# Mutating a minibinder against a LAGLIDADG homing endonuclease protein

The target is a homing endonuclease LAGLIDADG domain-containing protein from a marine sediment metagenome.

Target sequence: MIFQAYQSTPASLNIMKEIEAAYLAGFFDGEGFICLRYYIGKRMPKGIKLECGLVNTNLEILVETQTAFGGNISPMNRGVFRQNRPCYQLQFAAKQSYLFLKTLYPYLKLKRVEADIAFSFQERKDKRKFGERTEEDIAFEEEQRKLIVSLHGRKQRK

Starting binder sequence: SKDEEKKKEAERLVKMMRKIQKESLEAFEKAKAAGDKKKMRKVLRDFLKAHAEPRNAYVATGAFSDEGHDAVLTFIATNRIFSDAL

Predicted structure:
């Protein structure tokens, strides 16, 4: 009786936090993405935003992740072939991306360098007021974007 | 300043998330000890509903902290613990 009452103790909760964070970090390392994307539109110089998220055929795991971190789930076209399973993308806005990556960072193994770039980018952007983007800010953002793109170049098409 | 206001709001929201989780865990454990699965399901449903508002508002502040990361992880873990028990 007493032992079962303690199954949800602080120690048990701490273990569950680590298990859930490690699982999600591993899932993100395998199926996640981190991007610095240009805003769509005619504004010049173009703004750049942080995005990250997950792509998978399993909607349930994406919905569970969305419950915790927010974001938008949308279907993805993987092609028109009959044997393609439905594929979904969970995509986070910039602040959601930052929270997501920071929360999982201690457990990331494959995407740490990209996460570090994302942190530097977003932290600098959040320190400045809207409309106060200097030429140095633009150059920094473009360099961070180039750096992330170069890290993806091992798998990019020309 | 706006940064200080965001920090204070974020701290308030983290406290709200922690309070909701703590009260929900206590209520869930009481219902579980009584064998009352209907009440356990109600506690879980109410927890998910109540926790969402301060959590979403916290993200909107952009004023993140280690305490906030812990509050979000605590939400995930608590949800799993409740769901597994049902």
């Amino acid at each position: 009786m007493i032992f079962q009452a303690y199954q949800s103790t602080p120690a048990s909760l701490n273990i569950m936090k680590e298990i859930e964070a490690a699982y999600l970090a591993g899932f993100f390392d395998g199926e996640g993405f981190i991007c610095l994307r240009y805003y769509i539109g005619k504004r010049m110089p173009k703004g750049i935003k942080l995005e990250c998220g997950l792509v998978n055929t399993n909607l349930e795991i994406l919905v569970e992740t969305q419950t915790a971190f927010g974001g938008n789930i949308s279907p993805m076209n993987r092609g028109v072939f009959r044997q393609n399973r439905p594929c979904y993308q969970l995509q986070f806005a910039a602040k959601q991306s930052y929270l997501f990556l920071k929360t999982l960072y201690p457990y990331l193994k494959l995407k740490r360098v990209e996460a570090d770039i994302a942190f530097s980018f977003q932290e600098r952007k959040d320190k400045r007021k809207f409309g106060e983007r200097t030429e140095e800010d633009i150059a920094f953002e473009e360099e961070q974007r180039k750096l992330i793109v170069s890290l993806h170049g091992r798998k990019q098409r020309k | 300043s706006k940064d200080e206001e965001k920090k204070k709001e974020a701290e308030r929201l983290v406290k709200m998330m922690r309070k909701i989780q703590k009260e929900s865990l206590e209520a869930f454990e009481k219902a579980k000890a009584a064998g009352d699965k209907k009440k356990m399901r109600k506690v879980l449903r109410d927890f998910l509903k109540a926790h969402a508002e301060p959590r979403n508002a916290y993200v909107a502040t952009g004023a993140f902290s280690d305490e906030g990361h812990d509050a979000v992880l605590t939400f995930i873990a608590t949800n799993r613990i409740f769901s597994d028990a049902l």

None of these binders was made or tested; all structures and binding effects are predictions.

## Design 1: His69→Gln + Asp70→Gln

On the binder's third helix, His69 rests against target Lys102, and Asp70 forms a salt bridge with target Lys17. In the prediction, replacing both with glutamine seems to diminish affinity sharply.

No reliable bound arrangement emerges. The lost ring, the lost charge or both could be responsible. The starting design remains the current lead.

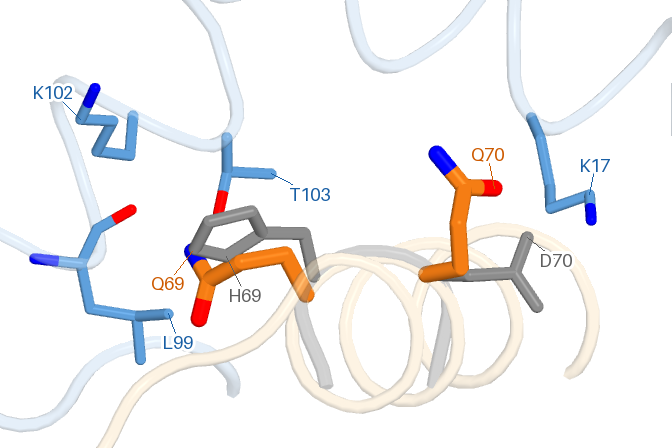
His69→Gln + Asp70→Gln overlaid on the earlier pose, with old side chains gray, new ones orange, and target Lys17, Leu99, Lys102 and Thr103 blue. Each close-up shows one of several predicted models, with close polar atoms joined by dashes; the text goes by what most predictions agree on, which may be fewer bonds.

## Design 2: Tyr58→Phe

Tyr58, on the binder's second helix, only grazes target Leu99. If the binder is given Tyr58→Phe, it is expected to bind much worse.

The model can no longer place the binder with confidence. Only a hydroxyl group is removed, and the faint original contact does not explain so large an effect. Tyr58 stays.

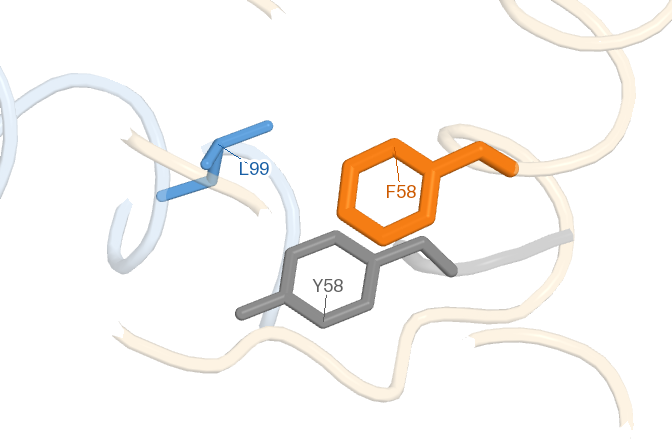
Tyr58→Phe beside target Leu99.

## Design 3: Gly62→Glu + Arg80→Asn

The binder's loop residue Gly62 brushes target Lys95. Its third-helix Arg80 lies against target Met16 and Glu20 and forms salt bridges with Glu20 and Glu64. The double variant is predicted to bind far less strongly than the current lead.

Its position on the target is uncertain. Asparagine may be too short to stand in for arginine, or the loop may need glycine's flexibility. Neither mutation is kept.

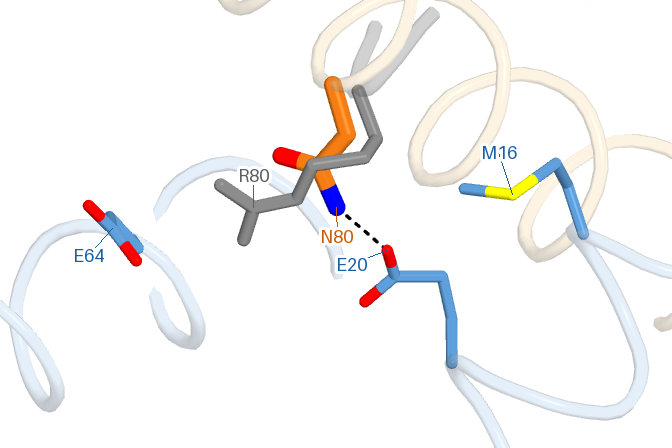
Arg80→Asn with target Met16, Glu20 and Glu64.

## Design 4: Val59→Gln + Ala77→Leu

Val59, on the binder's second helix, meets target Lys95 and Gln96, while Ala77, on its third, sits against target Met16 and Lys17. As modelled, these mutations render the binder much less sticky toward the target.

No dependable complex is found. Both side chains grow, so crowding at either site is plausible. The pair is dropped.

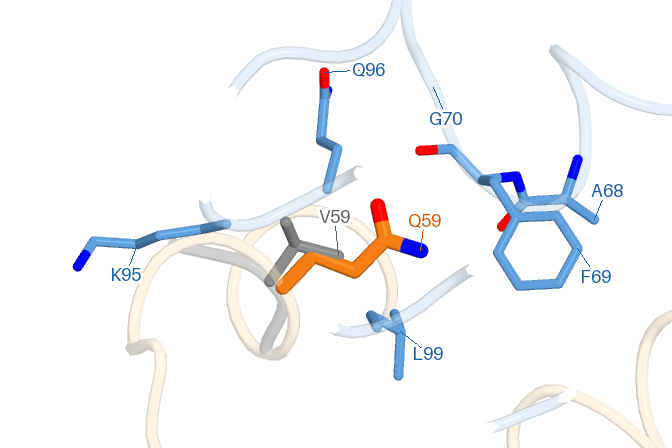
Val59→Gln overlaid on the earlier pose, near target Phe69, Lys95, Gln96 and Leu99.

## Design 5: Glu29→Asp

Glu29, on the binder's first helix, leans on target Ser8. Given Glu29→Asp, the model expects essentially unaltered binding.

The shorter aspartate only skims target Tyr6, Gln7 and Ser8, suggesting that close packing here contributes little. The current lead keeps Glu29.

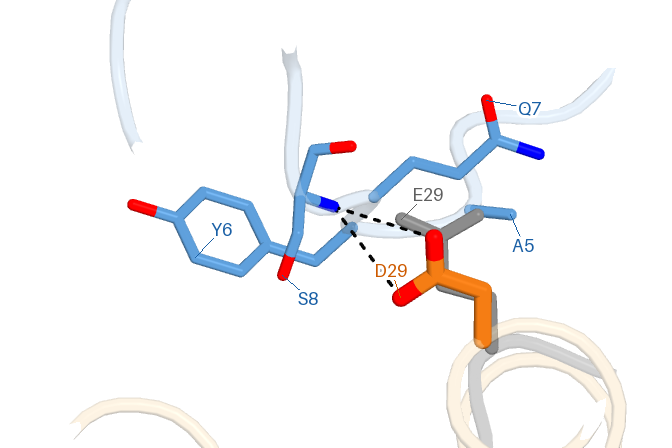
Glu29→Asp beside target Ala5, Tyr6, Gln7 and Ser8.

## Design 6: Val59→Leu

Binder Val59, which contacts target Lys95 and Gln96, gains a carbon while staying hydrophobic. Val59→Leu seems to lower the predicted affinity.

Leucine settles against target Phe69 instead. Elsewhere, binder Phe64 loses its packing with target Tyr98, as does binder Leu73 with target Thr103. The longer side chain probably disturbs how the binder seats itself, and it is not adopted.

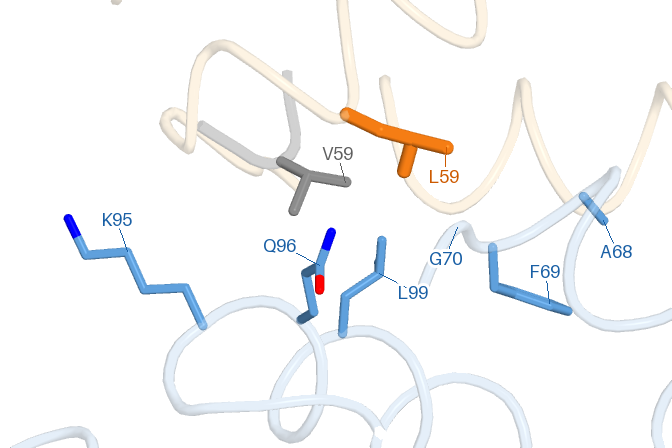
Val59→Leu among target Phe69, Lys95, Gln96 and Leu99.

## Design 7: Phe75→His

Phe75, on the binder's third helix, covers target Thr67 and Ala68. If the binder is given histidine here, it is predicted to bind far worse.

The variant has no trustworthy docking position. Histidine is smaller and more polar, so it may be a poor cover for these residues' methyl groups. Phe75 is retained.

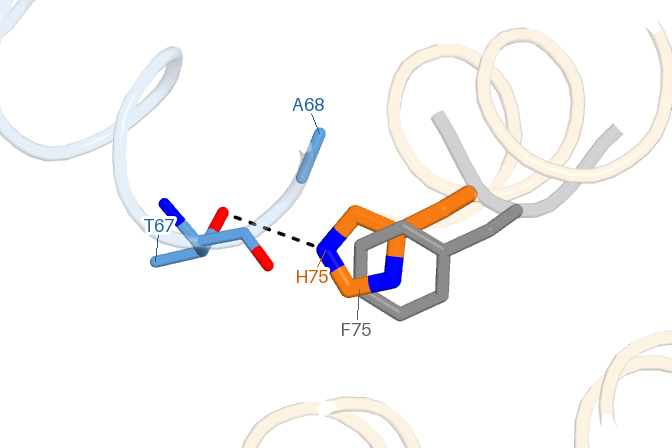
Phe75→His next to target Thr67 and Ala68.

## Design 8: Asp70→Gln

Binder Asp70, the salt-bridge partner of target Lys17, now changes alone. The variant is computed to bind more strongly than the current lead.

Gln70 hydrogen-bonds to target Lys17, and so does binder Thr74. Binder His69 gains a hydrogen bond to target Thr103, although binder Phe64 loses its packing against target Lys95. The new hydrogen bonds may outweigh the lost charge pair. This also points to His69→Gln as the likely problem in design 1. Design 8 becomes the current lead.

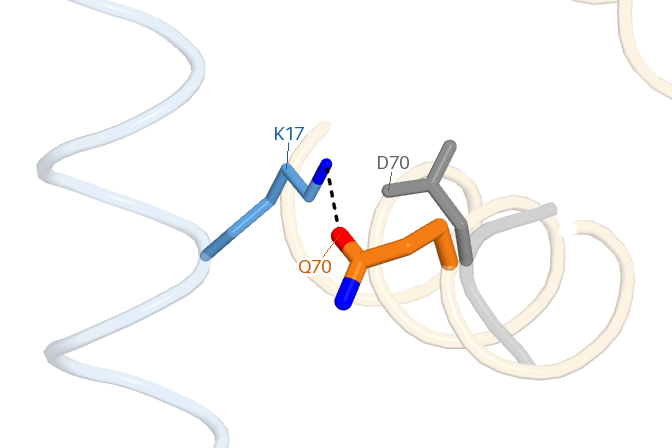
Asp70→Gln with target Lys17.

## Design 9: His69→Phe + Thr78→Ile

On the binder's third helix, His69 touches target Lys102 and Thr103, hydrogen-bonding to the latter, while Thr78 just reaches target Leu13. Together, the mutations render the modelled binder stickier toward the target.

The binder's new Phe69 gives up the hydrogen bond but lies across target Leu99, Lys102 and Thr103. Ile78 still only grazes Leu13. Binder Val59 and Val72 gain contact with target Leu99, and binder Arg55 with the target's own Phe69. Better hydrophobic packing around Leu99 is a plausible explanation, though neither mutation is isolated. Both are carried forward with Gln70 as the current lead.

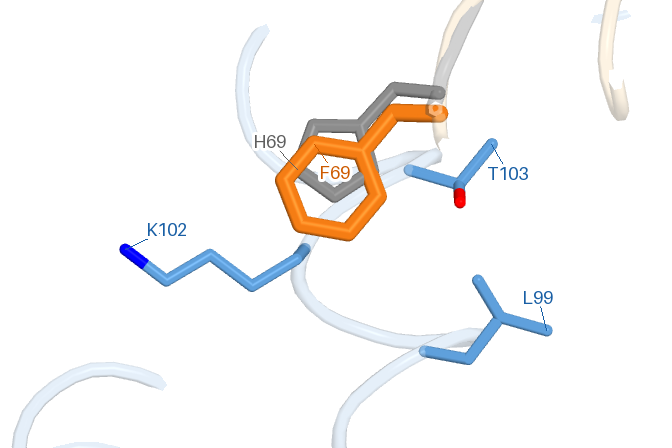
His69→Phe with target Leu99, Lys102 and Thr103.

## Design 10: Val59→Leu + Ala71→Val

Binder Val59 now nestles against target Lys95, Gln96 and Leu99, whereas Ala71, on the third helix, makes no lasting target contact. Given both mutations, the model expects greatly diminished binding.

The binder shifts, with Leu59 on target Phe69 and Gly70 and Val71 still unengaged. Binder Arg55 loses its hydrogen bond to the target's Ala68 backbone and its packing with target Phe69, and binder Phe64 leaves target Tyr98. The echo of design 6 implicates leucine, though Val71 may contribute. Neither is kept.

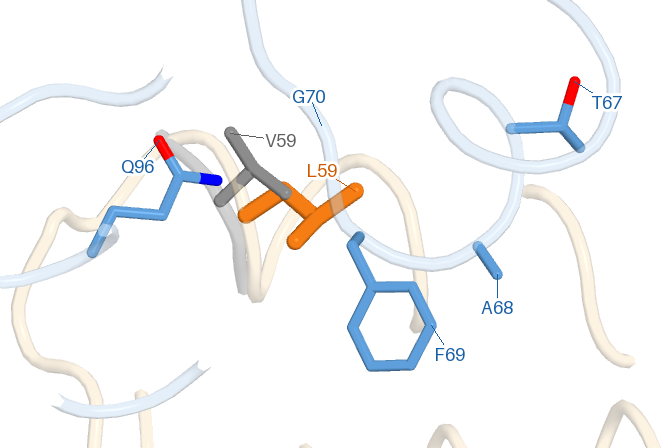
Val59→Leu near target Ala68, Phe69, Gly70 and Gln96, with the old binder overlaid on the new pose.

## Design 11: Ala27→Glu + Val59→Leu

Here the change at binder Val59, beside target Lys95, Gln96 and Leu99, comes with one at Ala27, a first-helix residue without consistent target contact. The pair seems to cut predicted affinity severely.

Glu27 finds no steady partner, and Leu59 again moves to target Phe69 and Gly70. Packing is lost between binder Phe69 and target Thr103, binder Val72 and target Leu99, and binder Arg55 and target Phe69. Leucine again looks like a poor fit, although Glu27 may add to the cost. The current lead stands.

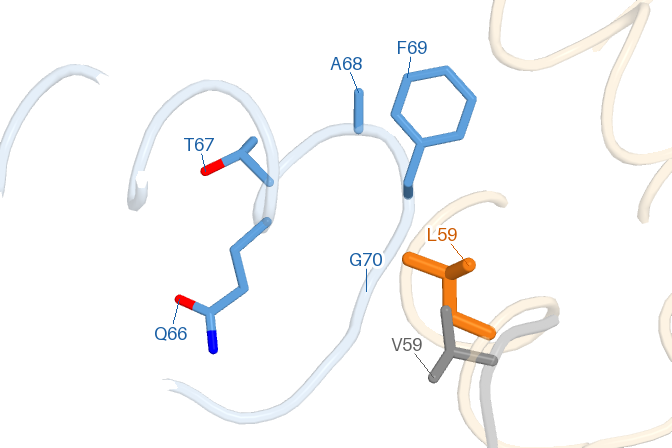
Val59→Leu near target Thr67, Ala68, Phe69 and Gly70, with the old binder overlaid on the new pose.

## Design 12: Arg80→Lys

Binder Arg80 lies along target Met16 and Glu20 and pairs its charge with Glu20 and Glu64. If the binder is given lysine instead, it is expected to bind about as well.

Lys80 keeps the packing without the salt bridges. Those bridges therefore appear dispensable, at least when a long, positive side chain remains near the glutamates. The current lead keeps arginine.

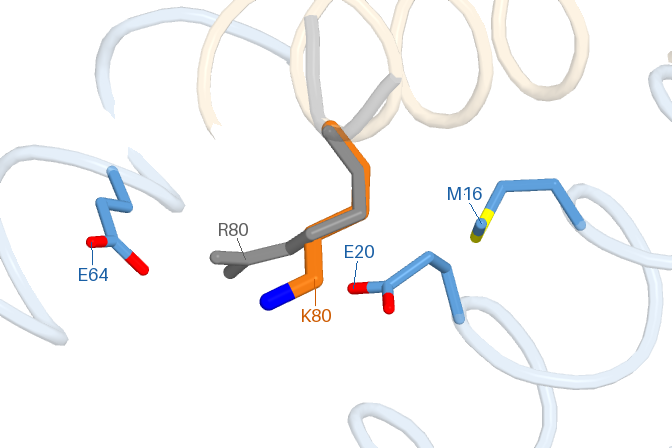
Arg80→Lys with target Met16, Glu20 and Glu64.

## Design 13: Phe75→Leu + Ile76→Tyr

On the binder's third helix, Phe75 covers target Thr67 and Ala68, and Ile76 fits against target Glu20, Ala68 and Phe69. This variant is predicted to bind much less strongly than the current lead.

Leu75 scarcely reaches Ala68, while Tyr76 keeps isoleucine's partners and adds target Leu24. However, binder Val59, Phe69 and Ala77 each lose some packing, and binder Asp84 comes close to the like-charged target Glu20. Lost coverage, a bulky tyrosine and charge repulsion could all contribute. Both mutations are discarded.

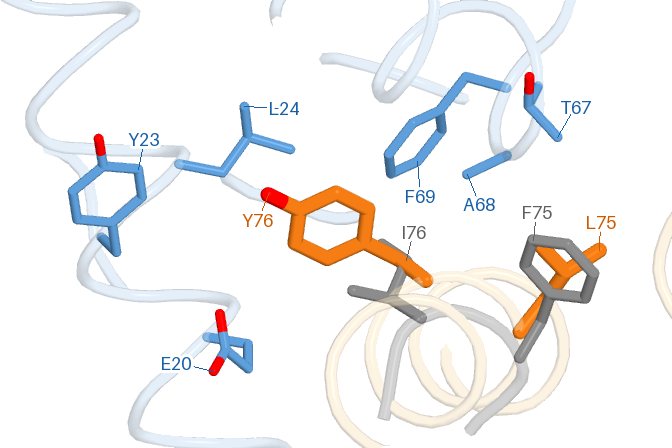
Phe75→Leu + Ile76→Tyr among target Glu20, Leu24, Thr67, Ala68 and Phe69.

## Design 14: Gln70→Arg + Arg80→Gln

Binder Gln70 hydrogen-bonds to target Lys17, and binder Arg80 engages target Met16, Glu20 and Glu64. Given this swap, the model expects diminished binding.

Arg70 holds no steady contact, perhaps because Lys17 repels it. Gln80 preserves the packing but cannot form salt bridges. Since design 12 tolerates losing those bridges, the cost may come from position 70 or from removing the charge at 80. The current lead is unchanged.

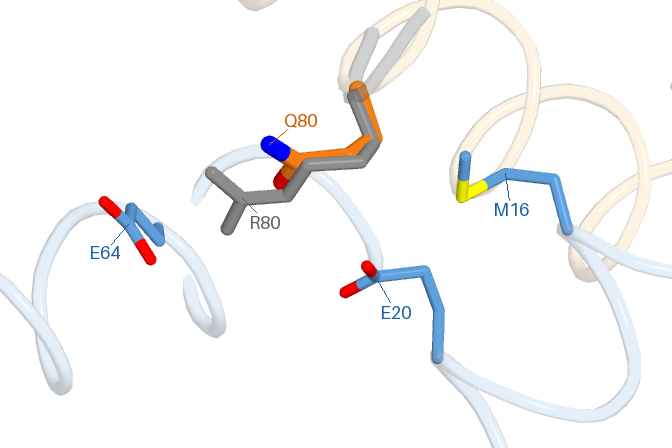
Arg80→Gln with target Met16, Glu20 and Glu64.

## Design 15: Ile78→Val

Binder Ile78 makes only glancing contact with target Leu13. As modelled, Ile78→Val leaves the binder about as sticky as before.

Valine touches Leu13 lightly too. Binder Val59 loses packing with target Leu99, and binder Ile81 with target Met16, at no evident cost. Position 78 appears peripheral, and isoleucine stays.

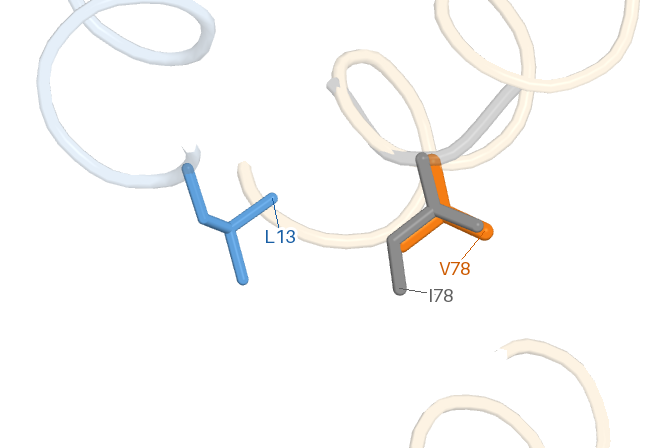
Ile78→Val beside target Leu13.

## Design 16: Phe64→Ile

Phe64, in the loop before the binder's third helix, rests on target Lys95, Tyr98 and Leu99. Phe64→Ile seems to reduce computed affinity drastically.

The model settles on no convincing complex. Isoleucine is also hydrophobic, so the site probably needs the reach or flat face of the ring. Phe64 is kept.

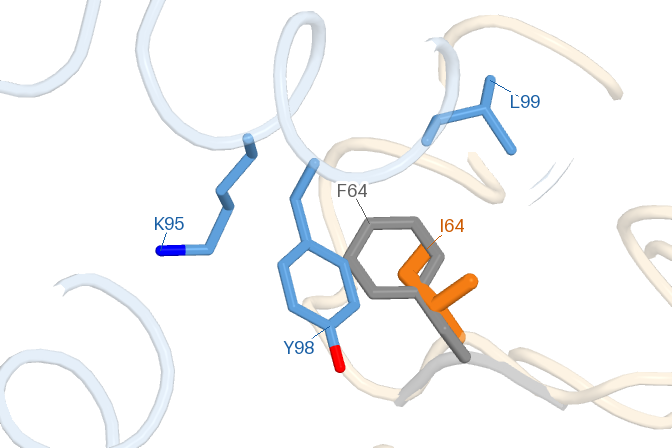
Phe64→Ile overlaid on the earlier pose, with target Lys95, Tyr98 and Leu99.

## Design 17: Phe64→Thr + Ala77→Trp

Binder Phe64 contacts target Lys95, Tyr98 and Leu99, while binder Ala77 tucks against target Met16 and Lys17. If the binder is given both mutations, it is predicted to bind far worse.

Its placement is unresolved. Losing the ring could suffice, as design 16 suggests, and tryptophan may also overfill alanine's space. Neither mutation is adopted.

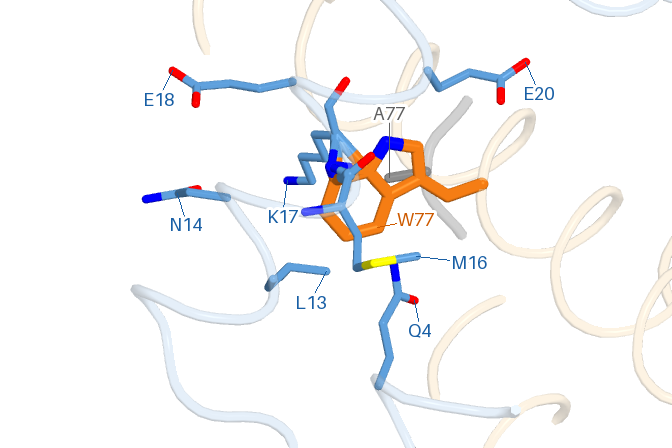
Ala77→Trp among target Leu13, Met16, Lys17 and Glu20.

## The final design: His69→Phe + Asp70→Gln + Thr78→Ile

Design 9 is the best overall, with a confidently modelled interface and much better predicted binding than the starting binder.

Final sequence: SKDEEKKKEAERLVKMMRKIQKESLEAFEKAKAAGDKKKMRKVLRDFLKAHAEPRNAYVATGAFSDEGFQAVLTFIAINRIFSDAL

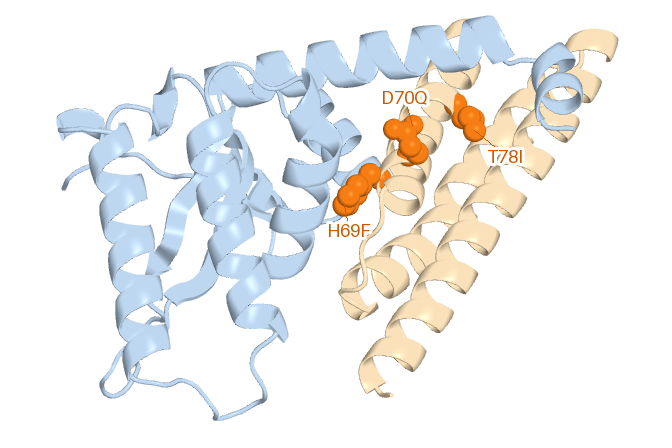
The final complex, with the target pale blue, the binder pale orange, and His69→Phe + Asp70→Gln + Thr78→Ile as orange spheres.

## What this target wants from a binder

The predictions favor close hydrophobic packing around target Leu99, supplied by a compact Val59, an aromatic Phe64, Val72 and the binder's Phe69, whose benefit is seen only together with Ile78. Along the third helix, they favor keeping Phe75 and Ile76 over target Ala68, and a small Ala77 against target Met16 and Lys17, though the evidence for 76 and 77 comes from paired mutations. Binder Arg55, Leu73, Thr74 and Ile81 also form the interface but are never varied.

Among polar residues, the predictions prefer neutral glutamine to aspartate at binder position 70, facing target Lys17. A long, positive side chain suits position 80, near target Glu20, with arginine and lysine about equal. Binder positions 29 and 78 tolerate conservative shortening.

The binder changes they disfavor most clearly are leucine at 59, isoleucine at 64, glutamine at 69, histidine at 75 and, for reasons the contacts leave unexplained, removal of the Tyr58 hydroxyl. At the hydrophobic sites, a side chain appears to need a matching shape as well as matching chemistry.